The target is a DUF1801 domain-containing protein from Bacilli, possibly a single domain of it: MENEEVIAFIDNLGADWQVQLAKQLREMVHRTIPSVEERIQYKKPHFLKNGHYAAVISPSKDAIAFMIMNASGD

The starting binder is a nanobody, numbered sequentially along its chain: QVQLVESGGGLVQPGGSLRLSCVDSRSITDNFLANWYRQAPGKERELVAALFRPSITFYADSVKGRFTISRDNAKNTVYLQMRDLKPEDTAVYYCNLIDVTTGRQSPWGQGTQVTVSS

Predicted complex (target, then binder):
Amino acid sequence: MENEEVIAFIDNLGADWQVQLAKQLREMVHRTIPSVEERIQYKKPHFLKNGHYAAVISPSKDAIAFMIMNASGD
Amino acid sequence: QVQLVESGGGLVQPGGSLRLSCVDSRSITDNFLANWYRQAPGKERELVAALFRPSITFYADSVKGRFTISRDNAKNTVYLQMRDLKPEDTAVYYCNLIDVTTGRQSPWGQGTQVTVSS
């Protein structure tokens, strides 16, 4: 589901490539994990399924780190 | 230690084509986010293309329609096919792999030089 705080965070990343990649990663999370919730925690987007952390997008100056929890089968 | 080796760069004329390769000593799976970056002298590094799984790609606006990112997991290789090259594409190109299960990035390789000059 959309979260205005997450959308705003991504739109305010410092470089256009960061904005575009983060948007694609956010869309991928929603397609892969149905009914995922999203929020900003620790100054970066977190994604939760049934109250458990499922993914995180961690932007930095020169990269975007991306982690999916329990991705061993996926 | 994991090391990425980029290759396939060279000197080409405007309008030419090159295919860059990035080989990782470990197996590459669908859990890796593959990226190509470039850095021209005196400029900041920029992301050129990214690939996660078969369906999720990103291209910088400056290369859309001209560059294609792909990979062959059986060969542990990520590719960047570049067509209709322009002088502004001149840069050292680096690949980067992120294991999405850990969030860890591969160490940077030496890169491969692409020079587009008339």
């Amino acid at each position: 589901m959309e979260n205005e705080e997450v959308i705003a965070f991504i739109d305010n990343l410092g470089a256009d490539w960061q904005v575009q990649l983060a948007k694609q990663l956010r869309e991928m999370v929603h397609r892969t994990i149905p009914s995922v919730e999203e929020r900003i925690q620790y100054k970066k987007p977190h994604f939760l399924k049934n109250g458990h952390y499922a993914a995180v997008i961690s932007p930095s100056k020169d990269a975007i780190a991306f982690m999916i929890m329990n991705a061993s089968g996926d | 230690q994991v090391q990425l080796v980029e290759s396939g760069g060279g000197l080409v004329q405007p309008g030419g084509s090159l295919r860059l390769s990035c080989v990782d000593s470990r197996s590459i799976t669908d859990n890796f986010l593959a990226n190509w970056y470039r850095q021209a002298p005196g400029k900041e590094r920029e992301l050129v293309a990214a690939l996660f799984r078969p369906s999720i790609t990103f291209y910088a606006d400056s290369v859309k329609g001209r560059f294609t990112i792909s990979r062959d997991n059986a060969k542990n290789t990520v590719y960047l096919q570049m067509r209709d090259l322009k002088p502004e594409d001149t840069a050292v190109y680096y690949c980067n792999l992120i294991d999405v299960t850990t969030g860890r990035q591969s160490p940077w390789g030496q890169g491969t030089q692409v020079t587009v000059s008339s």

All structures and binding changes described here are computed predictions, not measurements.

The first variant changes the binder's Pro54 to Gly in CDR2, and Arg104 to Thr and Gln105 to Met in CDR3. The starting design has no reliable placement on the target, so the old contacts are unknown. Is predicted binding better, worse or the same?

Better, and all three substitutions are kept. The binder now docks with Met105 against target Ala63, while Gly54 and Thr104 make no consistent contact. The nonpolar contact may help, but no single substitution can take the credit.

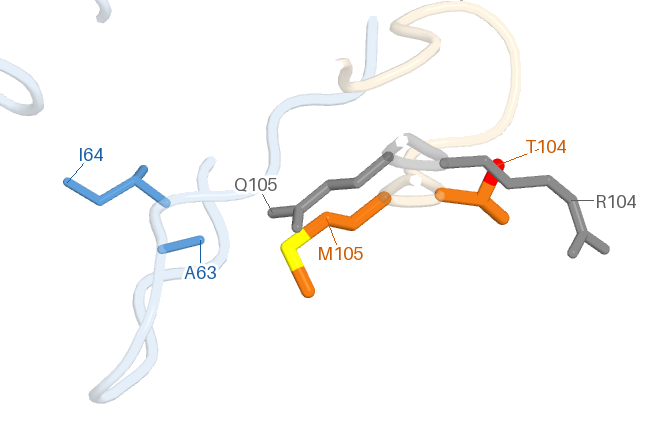
Gln105 to Met and Arg104 to Thr with target Ala63 and Ile64, showing old side chains in gray, new ones in orange and target residues in blue. Here and below, any dashes link polar atoms that lie close in one sampled model; the discussion ignores those that don't recur across predictions.

Binder Ala50, in CDR2, has no consistent contact with the target. Does Ala50 to Val compromise binding?

It doesn't; predicted binding strengthens, and Val50 stays. The valine only grazes target Leu21, but binder Leu33 now rests against target Met28 and Phe66, and binder Ile56 against Met28. The extra bulk may act indirectly, seating the binder better on this hydrophobic surface.

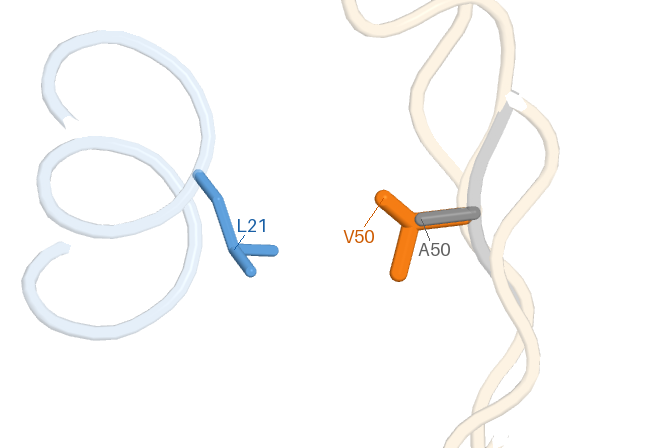
Ala50 to Val beside target Leu21, with the old binder laid onto the new pose.

Binder Asn31, in CDR1, lies against target Ala71. How would Asn31 to Ile change the interaction?

It is expected to weaken it, so Asn31 remains. Isoleucine meets the same alanine, and the contacts do not explain the loss.

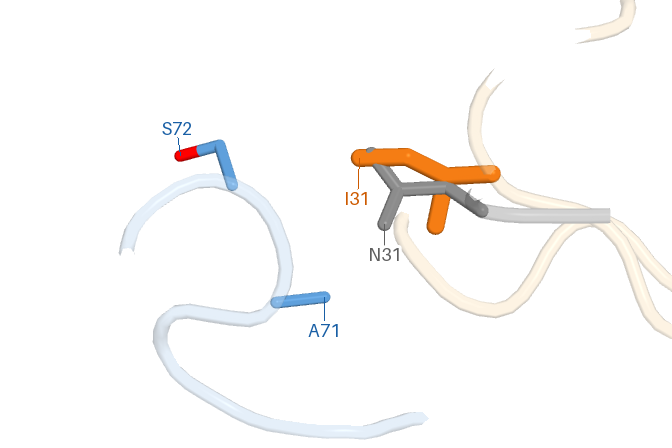
Asn31 to Ile with target Ala71 and Ser72.

Binder Leu33 in CDR1 contacts target Met28 and Phe66, Ile56 in CDR2 contacts target Met28, and Thr102 in CDR3 brushes target Met67. Would combining Leu33 to Ala, Ile56 to Tyr and Thr102 to Ser give a better binder?

No, a far worse one is predicted, and it is discarded. Tyr56 hydrogen bonds to the side chain and backbone of target Gln24 and lies against Glu27, Met28 and Arg31, while Ser102 still brushes target Met67. Ala33, however, loses both of leucine's contacts. That hydrophobic loss may outweigh the tyrosine's additions, though the effects cannot be separated.

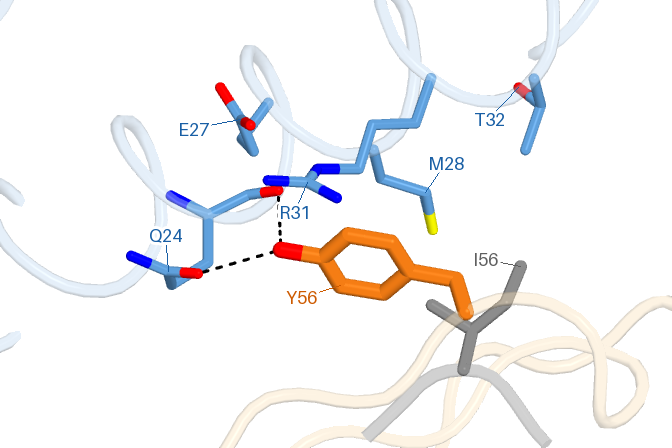
Ile56 to Tyr with target Gln24, Glu27, Met28, Arg31 and Thr32.

Binder Val100, in CDR3, nestles against target Phe66 and Ile68 and shares a backbone hydrogen bond with Ile68. Is Val100 to Asp beneficial, detrimental or neutral?

Strongly detrimental in the prediction, so valine stays. The binder no longer docks reliably, probably because burying a carboxylate against nonpolar side chains strips it of water without compensation.

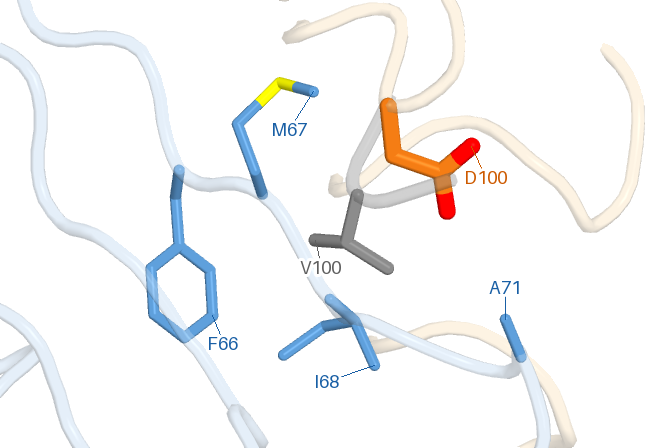
Val100 to Asp with target Phe66, Met67, Ile68 and Ala71.

Binder Ile56 leans on Met28 in a target helix. Is the Ile56 to Asp variant better than, worse than or the same as the best design so far?

Predicted binding is far worse, and the variant is dropped. No dependable pose remains. A short, charged side chain is likely a poor partner for methionine.

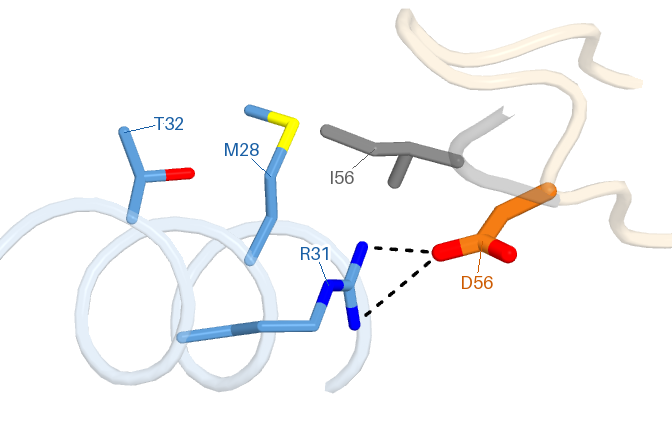
Ile56 to Asp with target Met28, Arg31 and Thr32.

Binder Asn31 contacts target Ala71, while Thr57 in CDR2 has no steady partner. Do Asn31 to Asp and Thr57 to Leu together compromise binding?

They don't; they strengthen it in the model, and both are carried forward. Asp31 only skims target Ala71, and Leu57 settles on target Met28. Binder Phe58 gains contact with target Gln20, and binder Trp108 a hydrogen bond to target Asp62, while the binder's Leu33 and Ile56 lose their close packing. Leucine plausibly takes over covering Met28, but Asp31 may also contribute.

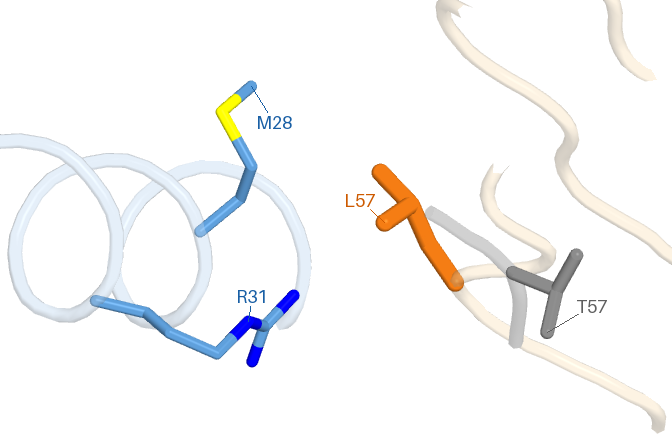
Thr57 to Leu with target Met28 and Arg31.

Binder Leu57 now covers target Met28, and Gly103 in CDR3 forms a backbone hydrogen bond with target Phe66. How would Leu57 to Glu with Gly103 to Ala change the interaction?

The pair weakens the modelled interaction and is not kept. Glu57 still touches target Met28 and adds a salt bridge to Arg31. Ala103 touches target Met67 but lacks the backbone bond, and the recently gained contacts with target Gln20 and Asp62 disappear. The salt bridge apparently cannot repay these losses.

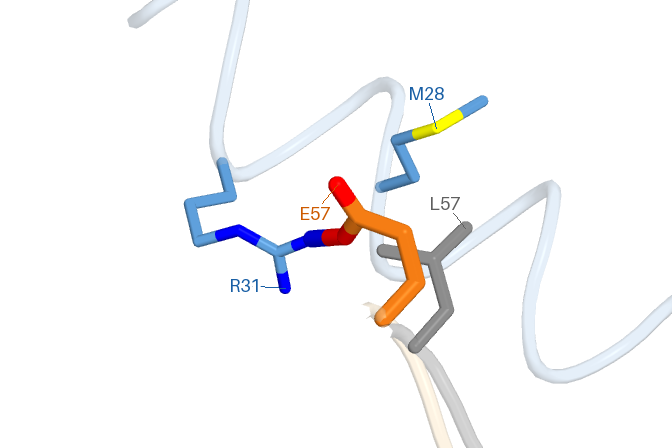
Leu57 to Glu with target Met28 and Arg31.

Binder Leu33 lightly touches target Leu25 and Phe66, and Phe58 in CDR2 lies along target Gln20 and Gln24. Would Leu33 to Lys with Phe58 to His give a better binder?

No, the prediction is far worse, and neither is adopted. The binder has no reliable placement. Lysine brings charge toward nonpolar residues and histidine offers a smaller, more polar ring, so either could be responsible.

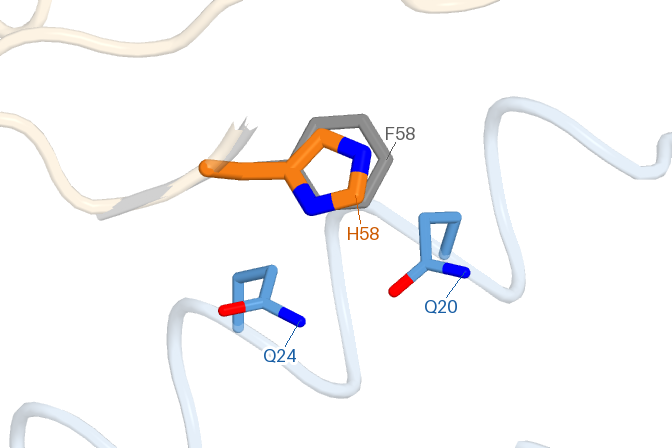
Phe58 to His with target Gln20 and Gln24, the variant laid onto the earlier design's pose.

Binder Ile98, in CDR3, presses on target Phe66. Binder Leu33 grazes target Leu25 and Phe66, and binder Thr102 grazes target Met67. Which label fits Leu33 to Tyr, Ile98 to Val and Thr102 to Asp together: beneficial, detrimental or neutral?

Detrimental, with a large predicted loss, so the variant is set aside. Docking becomes uncertain. Crowding by tyrosine, the shorter reach of valine and the added charge are all possible causes.

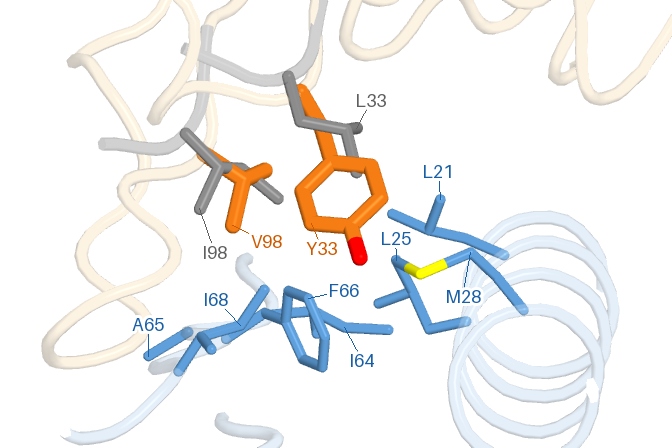
Leu33 to Tyr and Ile98 to Val with target residues including Leu21, Leu25, Met28 and Phe66, the variant laid onto the earlier design's pose.

Binder Asn35, in CDR1, just reaches target Leu21, while binder Leu33 and Ile98 both border target Phe66. Is a variant with Leu33 to Tyr, Asn35 to Leu and Ile98 to Phe better, worse or the same?

Far worse by prediction, and the best design so far stands. No convincing complex forms. Two new aromatic rings may overfill the space around target Phe66, since even a hydrophobic surface needs a matching shape.

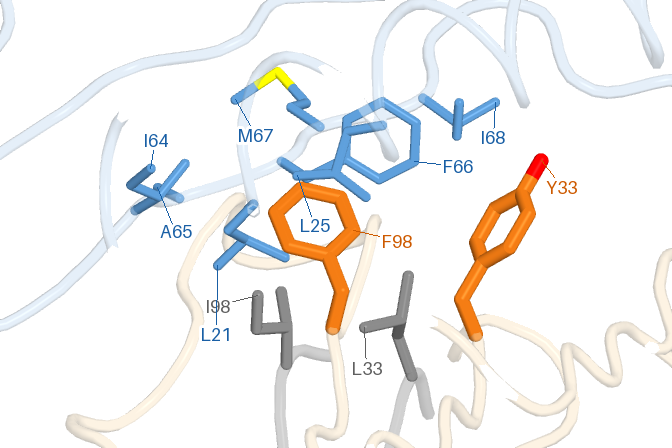
Ile98 to Phe and Leu33 to Tyr with target residues including Leu21, Leu25, Phe66 and Ile68.

Binder Phe58 contacts target Gln20 and Gln24, while binder Val100 and Gly103 bond to the target's backbone at Ile68 and Phe66. Do Phe58 to Leu, Val100 to His and Gly103 to Leu compromise binding?

Yes, predicted binding is severely compromised, and none is retained. The binder loses its defined pose. Larger side chains at 100 and 103 could push CDR3 off the target strand, though losing the ring at 58 may matter too.

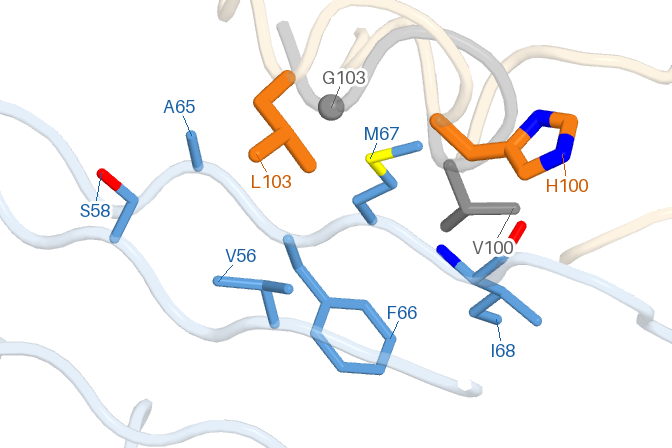
Val100 to His and Gly103 to Leu with target Val56, Ser58, Ala65, Phe66, Met67 and Ile68.

Binder Phe52, in CDR2, spans the target's helix and strand at Met28 and Ile68. How would Phe52 to Arg change the interaction?

It is predicted to weaken it greatly, so Phe52 stays. No trustworthy pose emerges, probably because a charged group replaces a ring between two hydrophobic side chains.

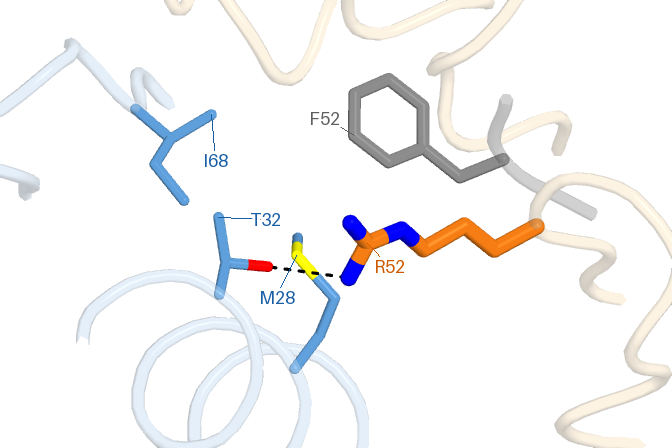
Phe52 to Arg with target Met28, Thr32 and Ile68.

Binder Phe32, in CDR1, makes no lasting target contact. Would Phe32 to Gln give a better binder?

Yes, a better one is predicted, and it becomes the best design so far. Gln32 has no steady contact either, but its neighbor Leu33 now sits firmly against target Leu25 and Phe66. The benefit may come from a small adjustment of the loop.

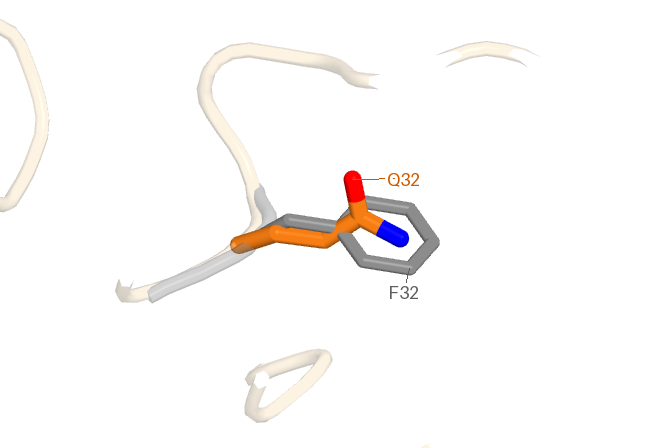
Phe32 to Gln, with no target residue close enough to be drawn.

Binder Val100 still contacts target Phe66 and Ile68, with its backbone bond intact. Is Val100 to Trp beneficial, detrimental or neutral?

Highly detrimental to computed binding, and it is rejected. Reliable docking is lost. Tryptophan is hydrophobic, but likely too large to let the two backbones meet.

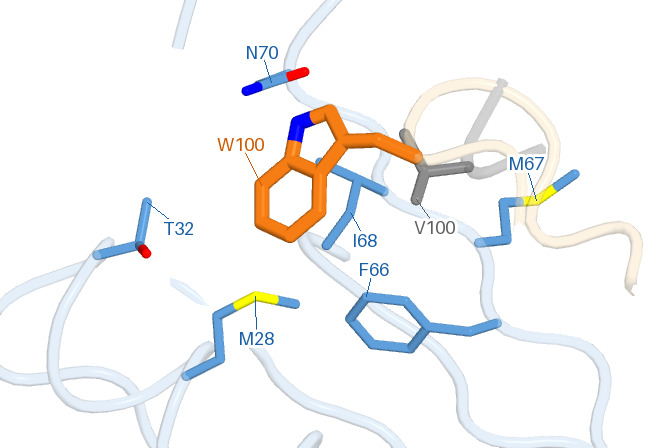
Val100 to Trp with target Met28, Thr32, Phe66, Met67, Ile68 and Asn70.

Val100 to Leu adds just one carbon to the same binder residue beside target Phe66 and Ile68. Is this variant better, worse or the same?

Far worse in the model, so valine is retained. Leu100 touches both target residues but loses the backbone bond. Binder Phe52 also loses its packing with target Ile68, and binder Ile98 with target Phe66. This suggests that the site needs valine's compact, beta-branched shape as well as its nonpolar character.

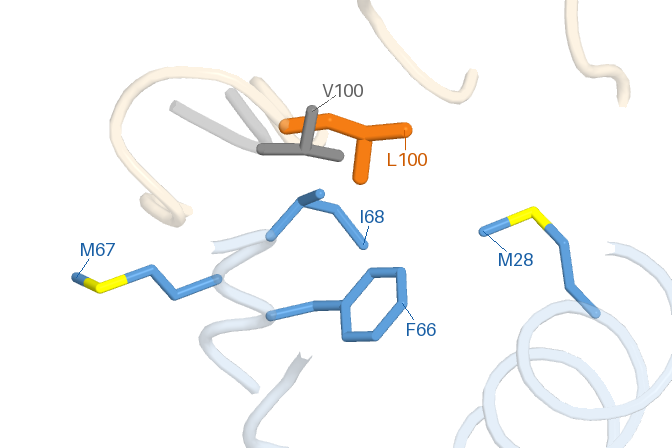
Val100 to Leu with target Met28, Phe66, Met67 and Ile68.

Binder Phe52 still bridges target Met28 and Ile68. With Gln32 now in the binder, does Phe52 to Arg compromise binding?

Yes, predicted binding again falls sharply, and phenylalanine is kept. The variant has no dependable pose, which supports the inference that this patch accommodates arginine poorly.

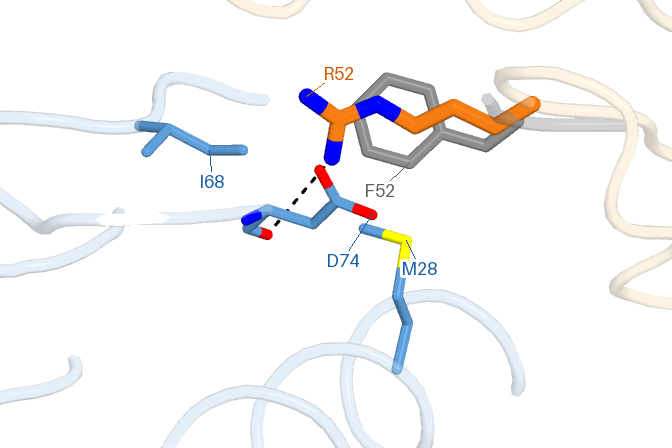
Phe52 to Arg with target Met28, Ile68 and Asp74.

The best design overall carries Asn31 to Asp, Phe32 to Gln, Ala50 to Val, Pro54 to Gly, Thr57 to Leu, Arg104 to Thr and Gln105 to Met. It has a confidently modelled interface and is predicted to bind far better than the start: QVQLVESGGGLVQPGGSLRLSCVDSRSITDDQLANWYRQAPGKERELVAVLFRGSILFYADSVKGRFTISRDNAKNTVYLQMRDLKPEDTAVYYCNLIDVTTGTMSPWGQGTQVTVSS

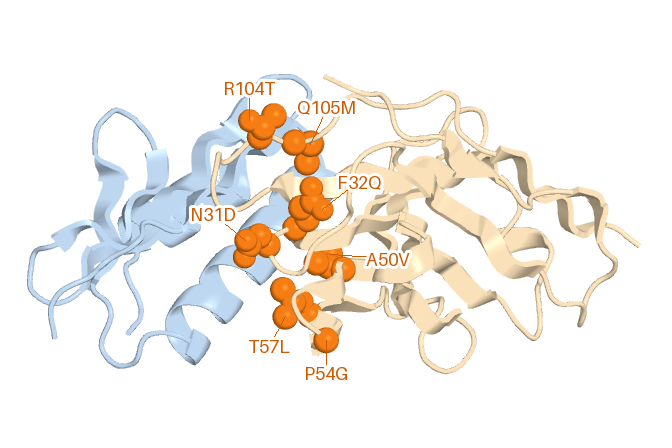
The whole final complex, with the target pale blue, the binder pale orange and side chains that differ from the start as orange spheres.

The predictions favor a binder that pairs CDR3 with the target strand and covers the neighboring hydrophobic surface with closely fitting side chains. Compact Val100 and Gly103 supply backbone hydrogen bonds to target Ile68 and Phe66. The binder's aliphatic Leu33 and Ile98 flank target Phe66, its aromatic Phe52 and aliphatic Leu57 cover target Met28, and its Phe58 ring rests on target Gln24. Target Trp17 is surrounded by binder Met105 and the framework residues Tyr37, Arg45, Leu47 and Trp108, although no variant tests those four. Valine at binder position 50 and glutamine at 32 appear to help indirectly.

The predictions disfavor aspartate at binder positions 56 and 100, arginine at 52, and larger replacements for Val100, even leucine. Less certainly, since the evidence comes from combined substitutions, they also argue against replacing Leu33, Phe58, Ile98 or Gly103, and against trading snug packing or backbone pairing for new polar side-chain contacts.